User: How can a minibinder grip a site made largely of loops, where an exposed tryptophan and several prolines sit among polar groups that must give up water on binding? The target is the thioredoxin domain of Xenopus laevis DnaJ homolog subfamily C member 10.

Target: HVITLGPTNFPGKDRDTWLVDFFAPWCPPCRALLPELRIASKRLFGQIKFGTLDCTIHEGLCNMHNIRAYPTTVVFNHSNIHEYAGHNNAEEILEFIEDL

Starting binder: QLKSYGFFSKKNGKKFLKSLKELIKEYKKKVKEGEDDDEEYKEDLKALKNAYKVLKSPDVTKKEFTKAMNKLYMAASEELKEMIFPALEKALQ

The predicted pose of the binder on its target:
């Protein structure tokens, strides 16, 4: 499952690992990424939580994380933060996570 | 640089600007011909003009582009929002 994020449920002190997709609804590559995130989230169910954050709604959160372009995919693993720089496909996302 | 960080290059940006000009022209006509429903079209026209002013600059950065697009999207009516995505998608071709 891919969770819709906002200020109240954004990854914080939890011990869970999160993959967060910072996006905007007007952005064509963002729309292409969503089905790939759903594939990856099913394959990693119970291991990693997946979320999306709409930067047209939550601009403050996106600014805090220095999000300058969309989509931007970031993995929050406790105190570690890893930005994904690969292509919009599930297999590359899964490989990125495995190499962490 | 612009090719790898955006779904927009300068070439694609010019294509999108052309689409914005066509939308502005369409909305000017809607406002002129509208009756009681023209307030929404007037706000849409204003939002389109504001975005165009920012985006027509040859020095627009990627961050400025995303900010201008966010502002346009948030100000736009649902009808206009449905036109923004296809215009961007067409520009990327």
């Amino acid at each position: 499952h891919v969770i819709t994020l906002g200020p109240t449920n954004f990854p914080g002190k939890d011990r869970d690992t999160w993959l967060v997709d910072f996006f905007a609804p007007w952005c064509p590559p963002c729309r292409a990424l969503l089905p790939e995130l759903r594939i990856a989230s099913k394959r990693l169910f119970g291991q990693i939580k997946f979320g999306t954050l709409d930067c047209t709604i939550h601009e403050g959160l996106c600014n805090m994380h220095n999000i300058r372009a969309y989509p931007t995919t970031v993995v929050f693993n406790h105190s570690n933060i890893h930005e994904y720089a690969g292509h919009n496909n599930a297999e590359e996302i899964l490989e990125f996570i495995e190499d962490l | 640089q612009l090719k790898s960080y955006g779904f927009f290059s300068k070439k694609n940006g010019k294509k999108f600007l052309k689409s914005l000009k066509e939308l502005i022209k369409e909305y000017k006509k809607k406002v002129k011909e509208g009756e009681d429903d023209d307030e929404e079209y007037k706000e849409d026209l204003k939002a389109l003009k504001n975005a165009y002013k920012v985006l027509k600059s040859p020095d627009v950065t990627k961050k400025e582009f995303t900010k201008a697009m966010n502002k346009l999207y948030m100000a736009a009516s649902e009808e206009l929002k449905e036109m923004i995505f296809p215009a961007l998608e067409k520009a990327l071709q």

Model: In general, it must cover nonpolar surfaces and supply partners for the polar groups it buries. Every structure and binding verdict here comes from prediction, not measurement.

User: Binder helix 3 has Phe65 against target Trp26, and Thr66 against target Trp26 and Tyr70. What do Phe65Val and Thr66Leu do?

Model: Predicted affinity rises, and both carry forward. Val65 makes no lasting contact, Leu66 lies against target Arg68, Ala69 and Tyr70, and binder Lys63 gains a hydrogen bond to target Asn66. Leucine may cover that loop better, but neither replacement is tested alone.

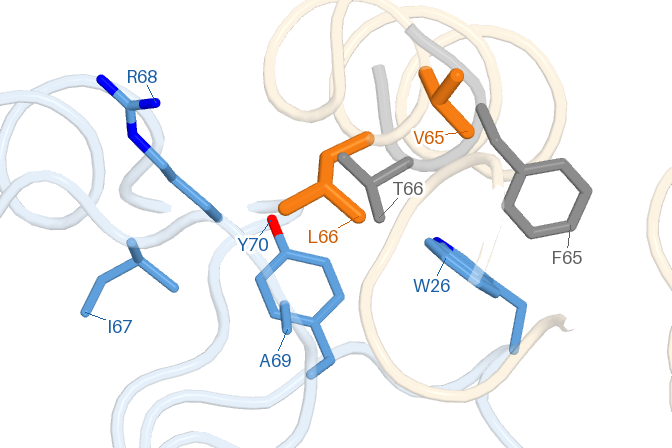
Phe65Val and Thr66Leu near target Trp26 and Tyr70, with old side chains gray, new ones orange and target residues blue. Throughout, dashed lines are the polar contacts of just the one model drawn; the text goes by what most predictions agree on, which may be fewer bonds.

User: Binder loop residue Phe7 touches target Pro28 and Pro29. What about Phe7Gln?

Model: Computed binding goes down sharply, so Phe7 stays. Gln7 finds no steady partner, and losing the ring's nonpolar contact with the prolines is the likely cost.

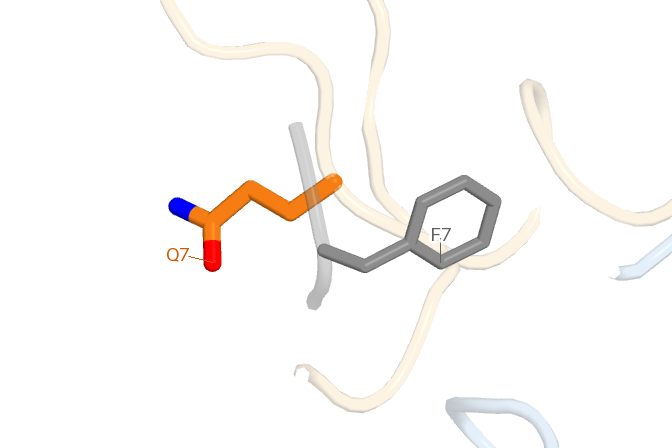
Phe7Gln, with the old binder laid onto the new pose.

User: And Gly6Pro with Leu88Ala? The binder's loop glycine grazes target Ala69, while its helix 4 leucine meets target Trp26 and Pro28.

Model: The calculation strongly disfavors the pair and yields no reliable pose. Proline may restrict the loop, or alanine may leave a gap.

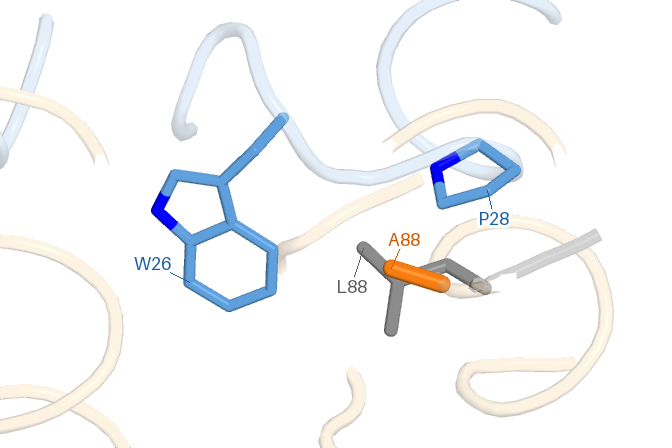
Leu88Ala on the earlier pose, near target Trp26 and Pro28.

User: What does Leu88Val alone do at that same contact?

Model: Predicted binding is improved, and Val88 joins the best design so far. It keeps both contacts, while binder Leu66 and Phe85 now reach target Trp26. A somewhat smaller nonpolar group may let its neighbors settle closer.

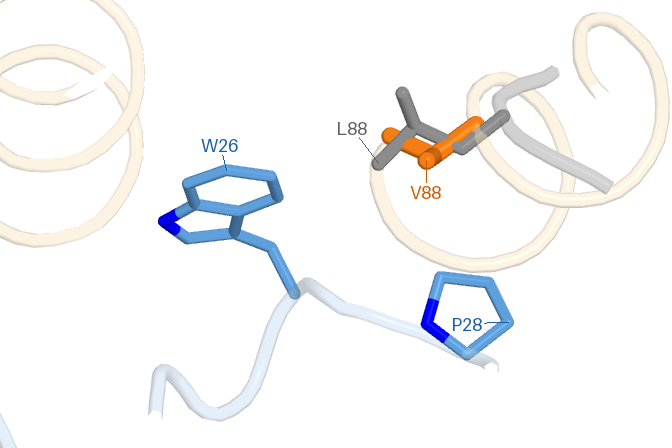
Leu88Val beside target Trp26 and Pro28.

User: Binder loop residue Leu2 has no regular target partner. Does Leu2Gly matter?

Model: Predicted binding is essentially unchanged, so Leu2 remains. Glycine also lacks a partner, suggesting that this side chain contributes little.

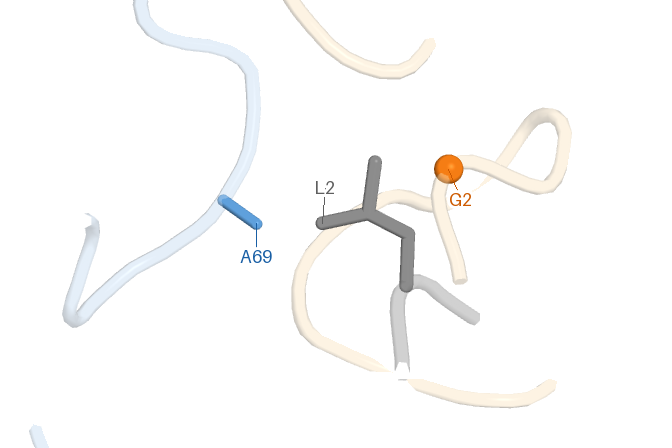
Leu2Gly near target Ala69.

User: Met69 in binder helix 3 rests on target Trp26. How does Met69Thr fare?

Model: Predicted affinity falls steeply, and the binder cannot be placed confidently. Short, branched threonine probably lacks methionine's reach toward the indole ring, and it suits helices less well.

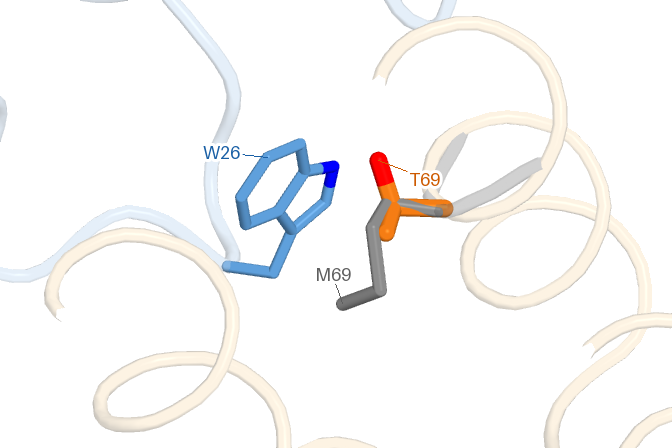
Met69Thr on the earlier pose, beside target Trp26.

User: Next along that helix, Asn70 hydrogen-bonds to target Trp26 and Tyr70 and touches Thr56. What about Asn70Tyr?

Model: It is heavily disfavored by the calculation, with no dependable pose. A bulky ring probably cannot reproduce the compact amide's hydrogen bonds.

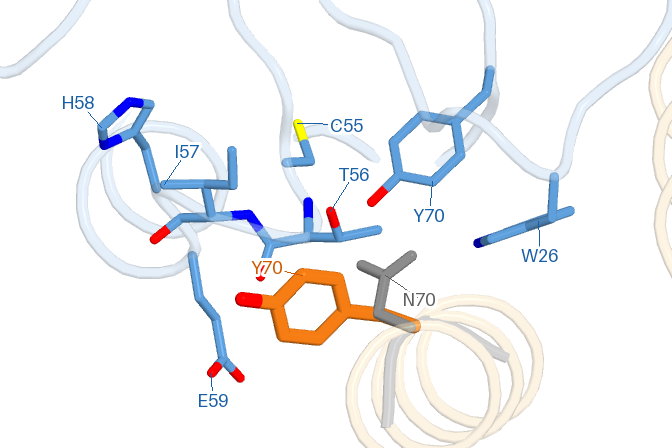
Asn70Tyr on the earlier pose, among target Trp26, Thr56 and Tyr70.

User: In binder helix 3, Lys62 brushes target Arg68, and Leu66 contacts target Trp26, Arg68, Ala69 and Tyr70. What follows from Lys62Arg with Leu66Phe?

Model: Predicted binding is greatly reduced. Both positions keep their partners, although binder Leu92 loses target Pro29. The contacts hardly explain so large a drop.

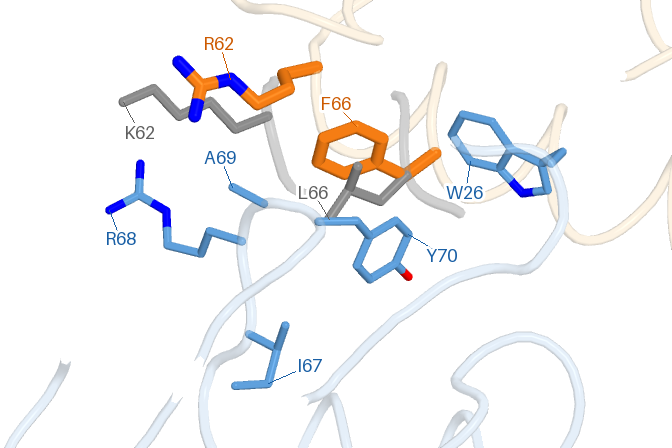
Lys62Arg and Leu66Phe near target Trp26, Arg68 and Tyr70.

User: How about Asn70Thr, at the binder asparagine that bonds to target Trp26 and Tyr70?

Model: Computed binding goes far down, leaving the pose uncertain. Polarity alone seems insufficient, since threonine's hydroxyl has a different reach and geometry from an amide.

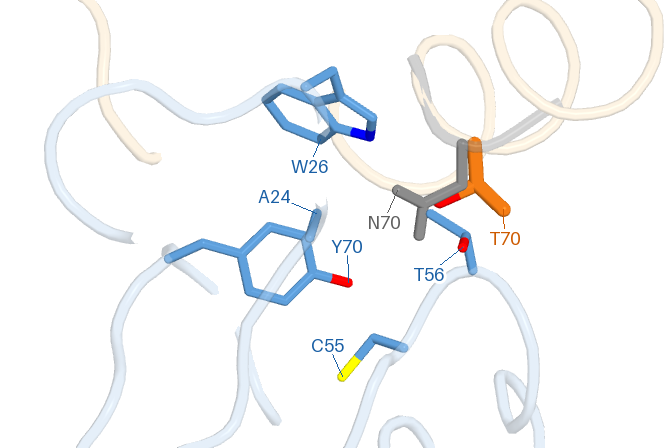
Asn70Thr near target Trp26, Thr56 and Tyr70.

User: Binder Leu66 covers target Trp26 and the Arg68 loop, and Leu92 in binder helix 4 covers target Pro28 and Pro29. What of Leu66Phe with Leu92Arg?

Model: Predicted affinity falls sharply, though the same partners remain. Both trials containing Phe66 do poorly, hinting that its ring fits badly, but neither isolates it. A charge beside the prolines could also be costly.

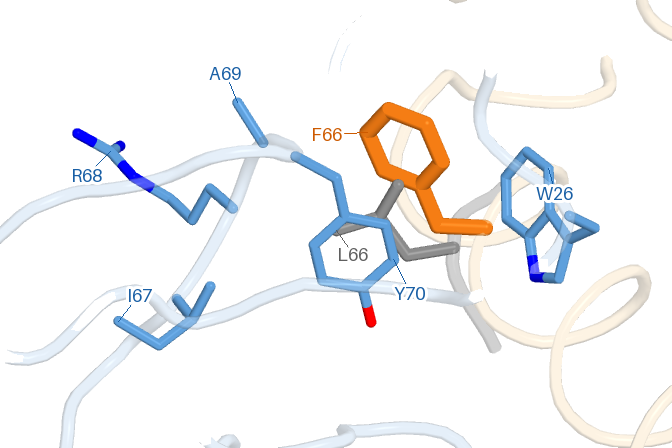
Leu66Phe beside target Trp26, Arg68 and Tyr70.

User: Tyr73 in binder helix 3 lies against target Pro25 and Trp26. What does Tyr73Trp do?

Model: Computed binding goes up, and Trp73 is kept. It holds both contacts and adds target Thr56, plausibly because the larger ring spans more of this patch.

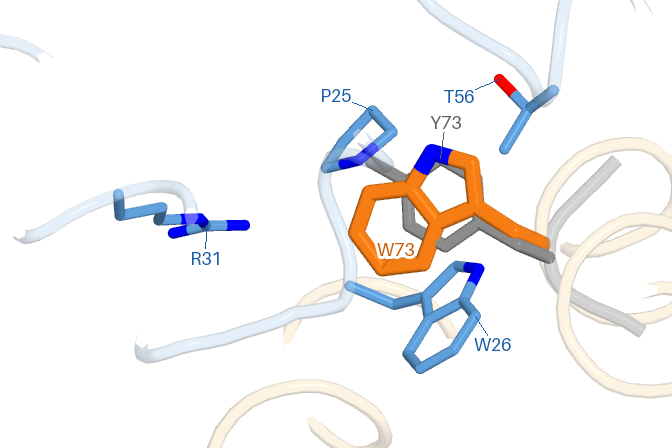
Tyr73Trp with target Pro25, Trp26 and Thr56.

User: And Gln1Met with Met69Gly? The binder's terminal glutamine has no steady contact, while its Met69 sits on target Trp26.

Model: The pair is strongly disfavored by the calculation. Met1 reaches target Ala85 and the Gly69 backbone hydrogen-bonds to target Trp26, while binder Phe7 loses target Cys27. The gains probably cannot repay the missing Met69 side chain, consistent with Met69Thr, though the replacements are not separated.

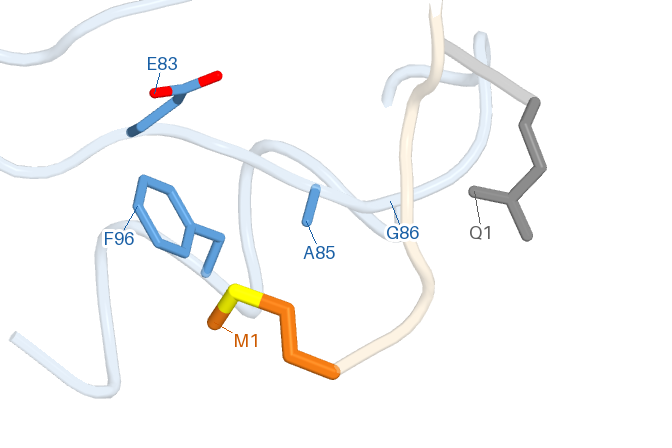
Gln1Met near target Ala85, with the old binder laid onto the new pose.

User: Binder Met69 shares target Trp26 with helix 4's Phe85, which also touches target Pro28 and Arg31. What about Met69Tyr with Phe85Asn?

Model: Predicted binding is much reduced, and no trustworthy pose emerges. Rigid tyrosine may crowd the tryptophan, asparagine may remove nonpolar cover, or both.

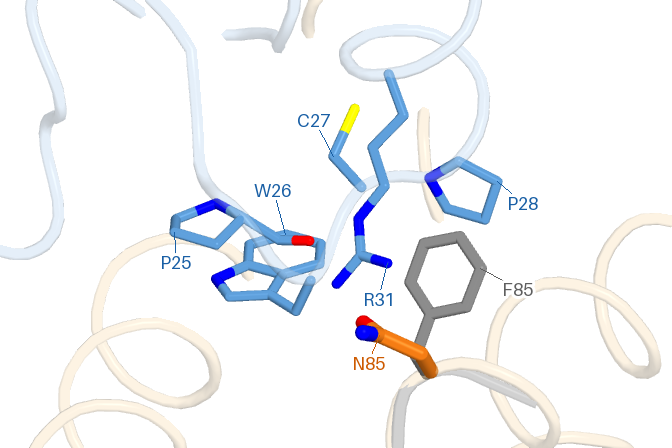
Phe85Asn on the earlier pose, near target Trp26, Pro28 and Arg31.

User: Binder loop residue Lys3 makes no lasting target contact. What does Lys3Pro change?

Model: Predicted affinity stays about level, so Lys3 remains. Proline only skims target Ala85, apparently too lightly to matter.

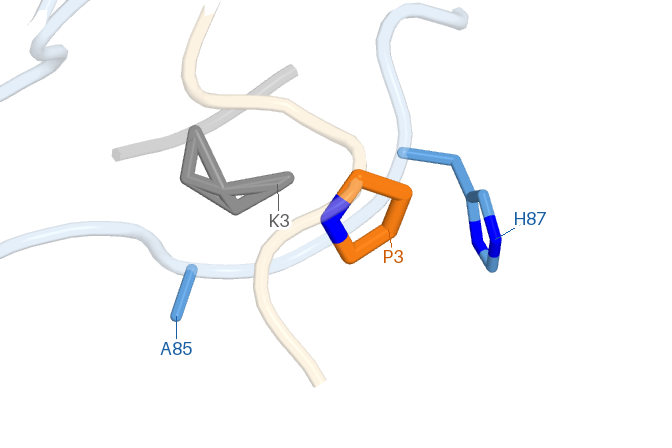
Lys3Pro near target Ala85 and His87, with the old binder laid onto the new pose.

User: What about Gln1Leu with Asn70Leu, replacing the binder's unengaged glutamine and its link to target Trp26 and Tyr70?

Model: Computed binding goes down steeply, without a convincing pose. Leucine is near asparagine in size, but its side chain cannot hydrogen-bond. That explanation fits the other Asn70 replacements, although Leu1 may contribute.

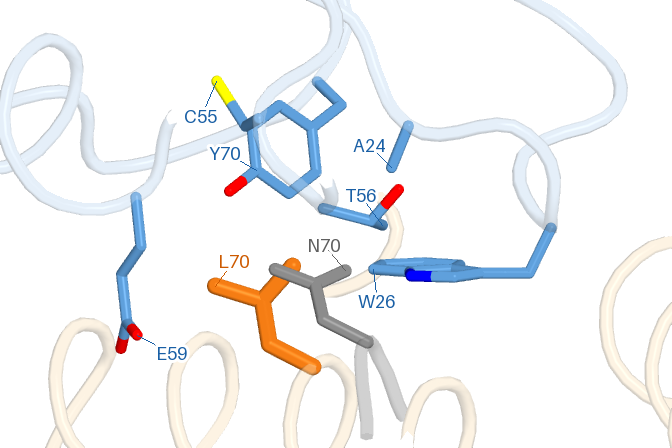
Asn70Leu among target Trp26, Thr56 and Tyr70.

User: Binder Phe7 now touches target Trp26, Cys27 and Pro29, and Met74 in binder helix 3 touches target Thr56. How do Phe7Gln and Met74Arg fare together?

Model: Predicted affinity rises, and both enter the best design so far. The pose shifts. Arg74 forms a salt bridge with target Glu59 and hydrogen-bonds to the target's Thr56 backbone. Gln7 meets target Ala69 and Tyr70 and bonds to the backbone of target Pro71. Binder Gly6 and Phe8 add backbone hydrogen bonds to target Asn88 and Tyr70, respectively, and Phe8 reaches target Trp26 as binder Leu66 leaves it.

Phe7Gln alone does poorly in an earlier design, so Arg74 may support a pose that suits glutamine. However, Val88 and Trp73 have also arrived since, and Arg74 is never tested alone.

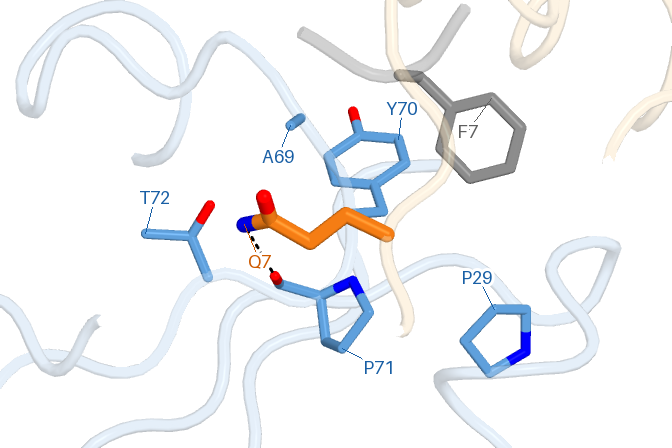
Phe7Gln near target Ala69, Tyr70 and Pro71, with the old binder laid onto the new pose.

User: Binder Trp73 spans target Pro25, Trp26 and Thr56. What does Trp73Asn do?

Model: Predicted binding is severely reduced, so Trp73 stays. No confident placement emerges, probably because a small amide cannot replace the ring's broad packing surface.

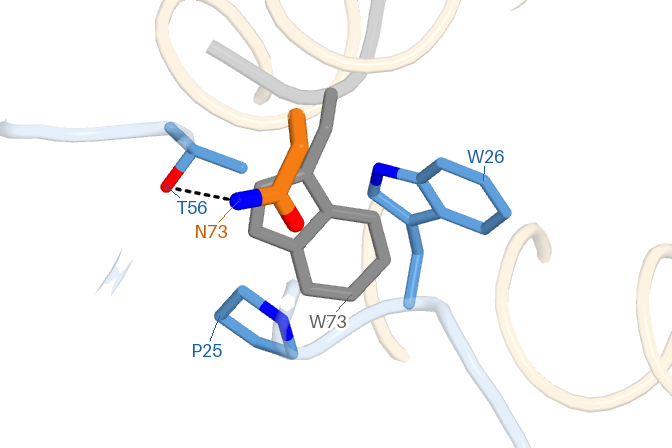
Trp73Asn beside target Pro25, Trp26 and Thr56.

User: Which design is best overall?

Model: The one carrying Phe7Gln, Phe65Val, Thr66Leu, Tyr73Trp, Met74Arg and Leu88Val. Its predicted binding is greatly improved over the start, and its interface is modelled with confidence.

Final binder: QLKSYGQFSKKNGKKFLKSLKELIKEYKKKVKEGEDDDEEYKEDLKALKNAYKVLKSPDVTKKEVLKAMNKLWRAASEELKEMIFPAVEKALQ

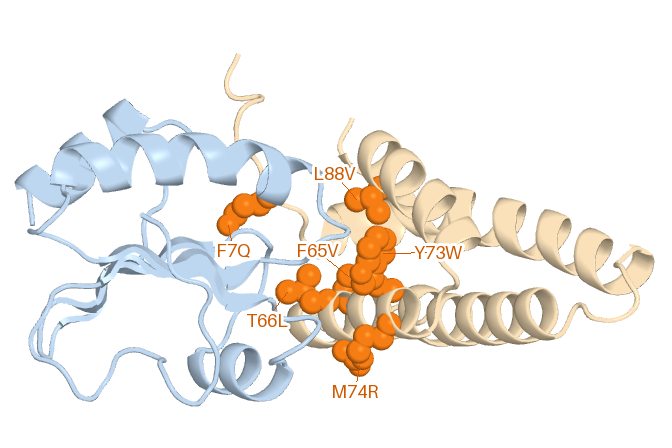
The final complex, with target pale blue, binder pale orange and side chains that differ from the start as orange spheres.

User: What does this target want from a binder?

Model: The predictions favor nonpolar cover around target Trp26 and the nearby prolines: flexible Met69, a large aromatic at 73, Phe85, compact Val88 and Leu92. Within that cover, they favor binder Asn70, whose amide bonds to target Trp26 and Tyr70.

Around it, the favored combinations put binder Leu66 on the target's Arg68 loop and positive Arg74 beside target Glu59, with binder residues 6 to 8 supplying hydrogen bonds. Gln7 is favored only in that setting.

The predictions argue against replacing binder Asn70 or shortening Met69 or Trp73 and, less certainly, against Phe66, Ala88 or polar residues at 85 and 92. The replacements tried at binder positions 2 and 3 make little difference.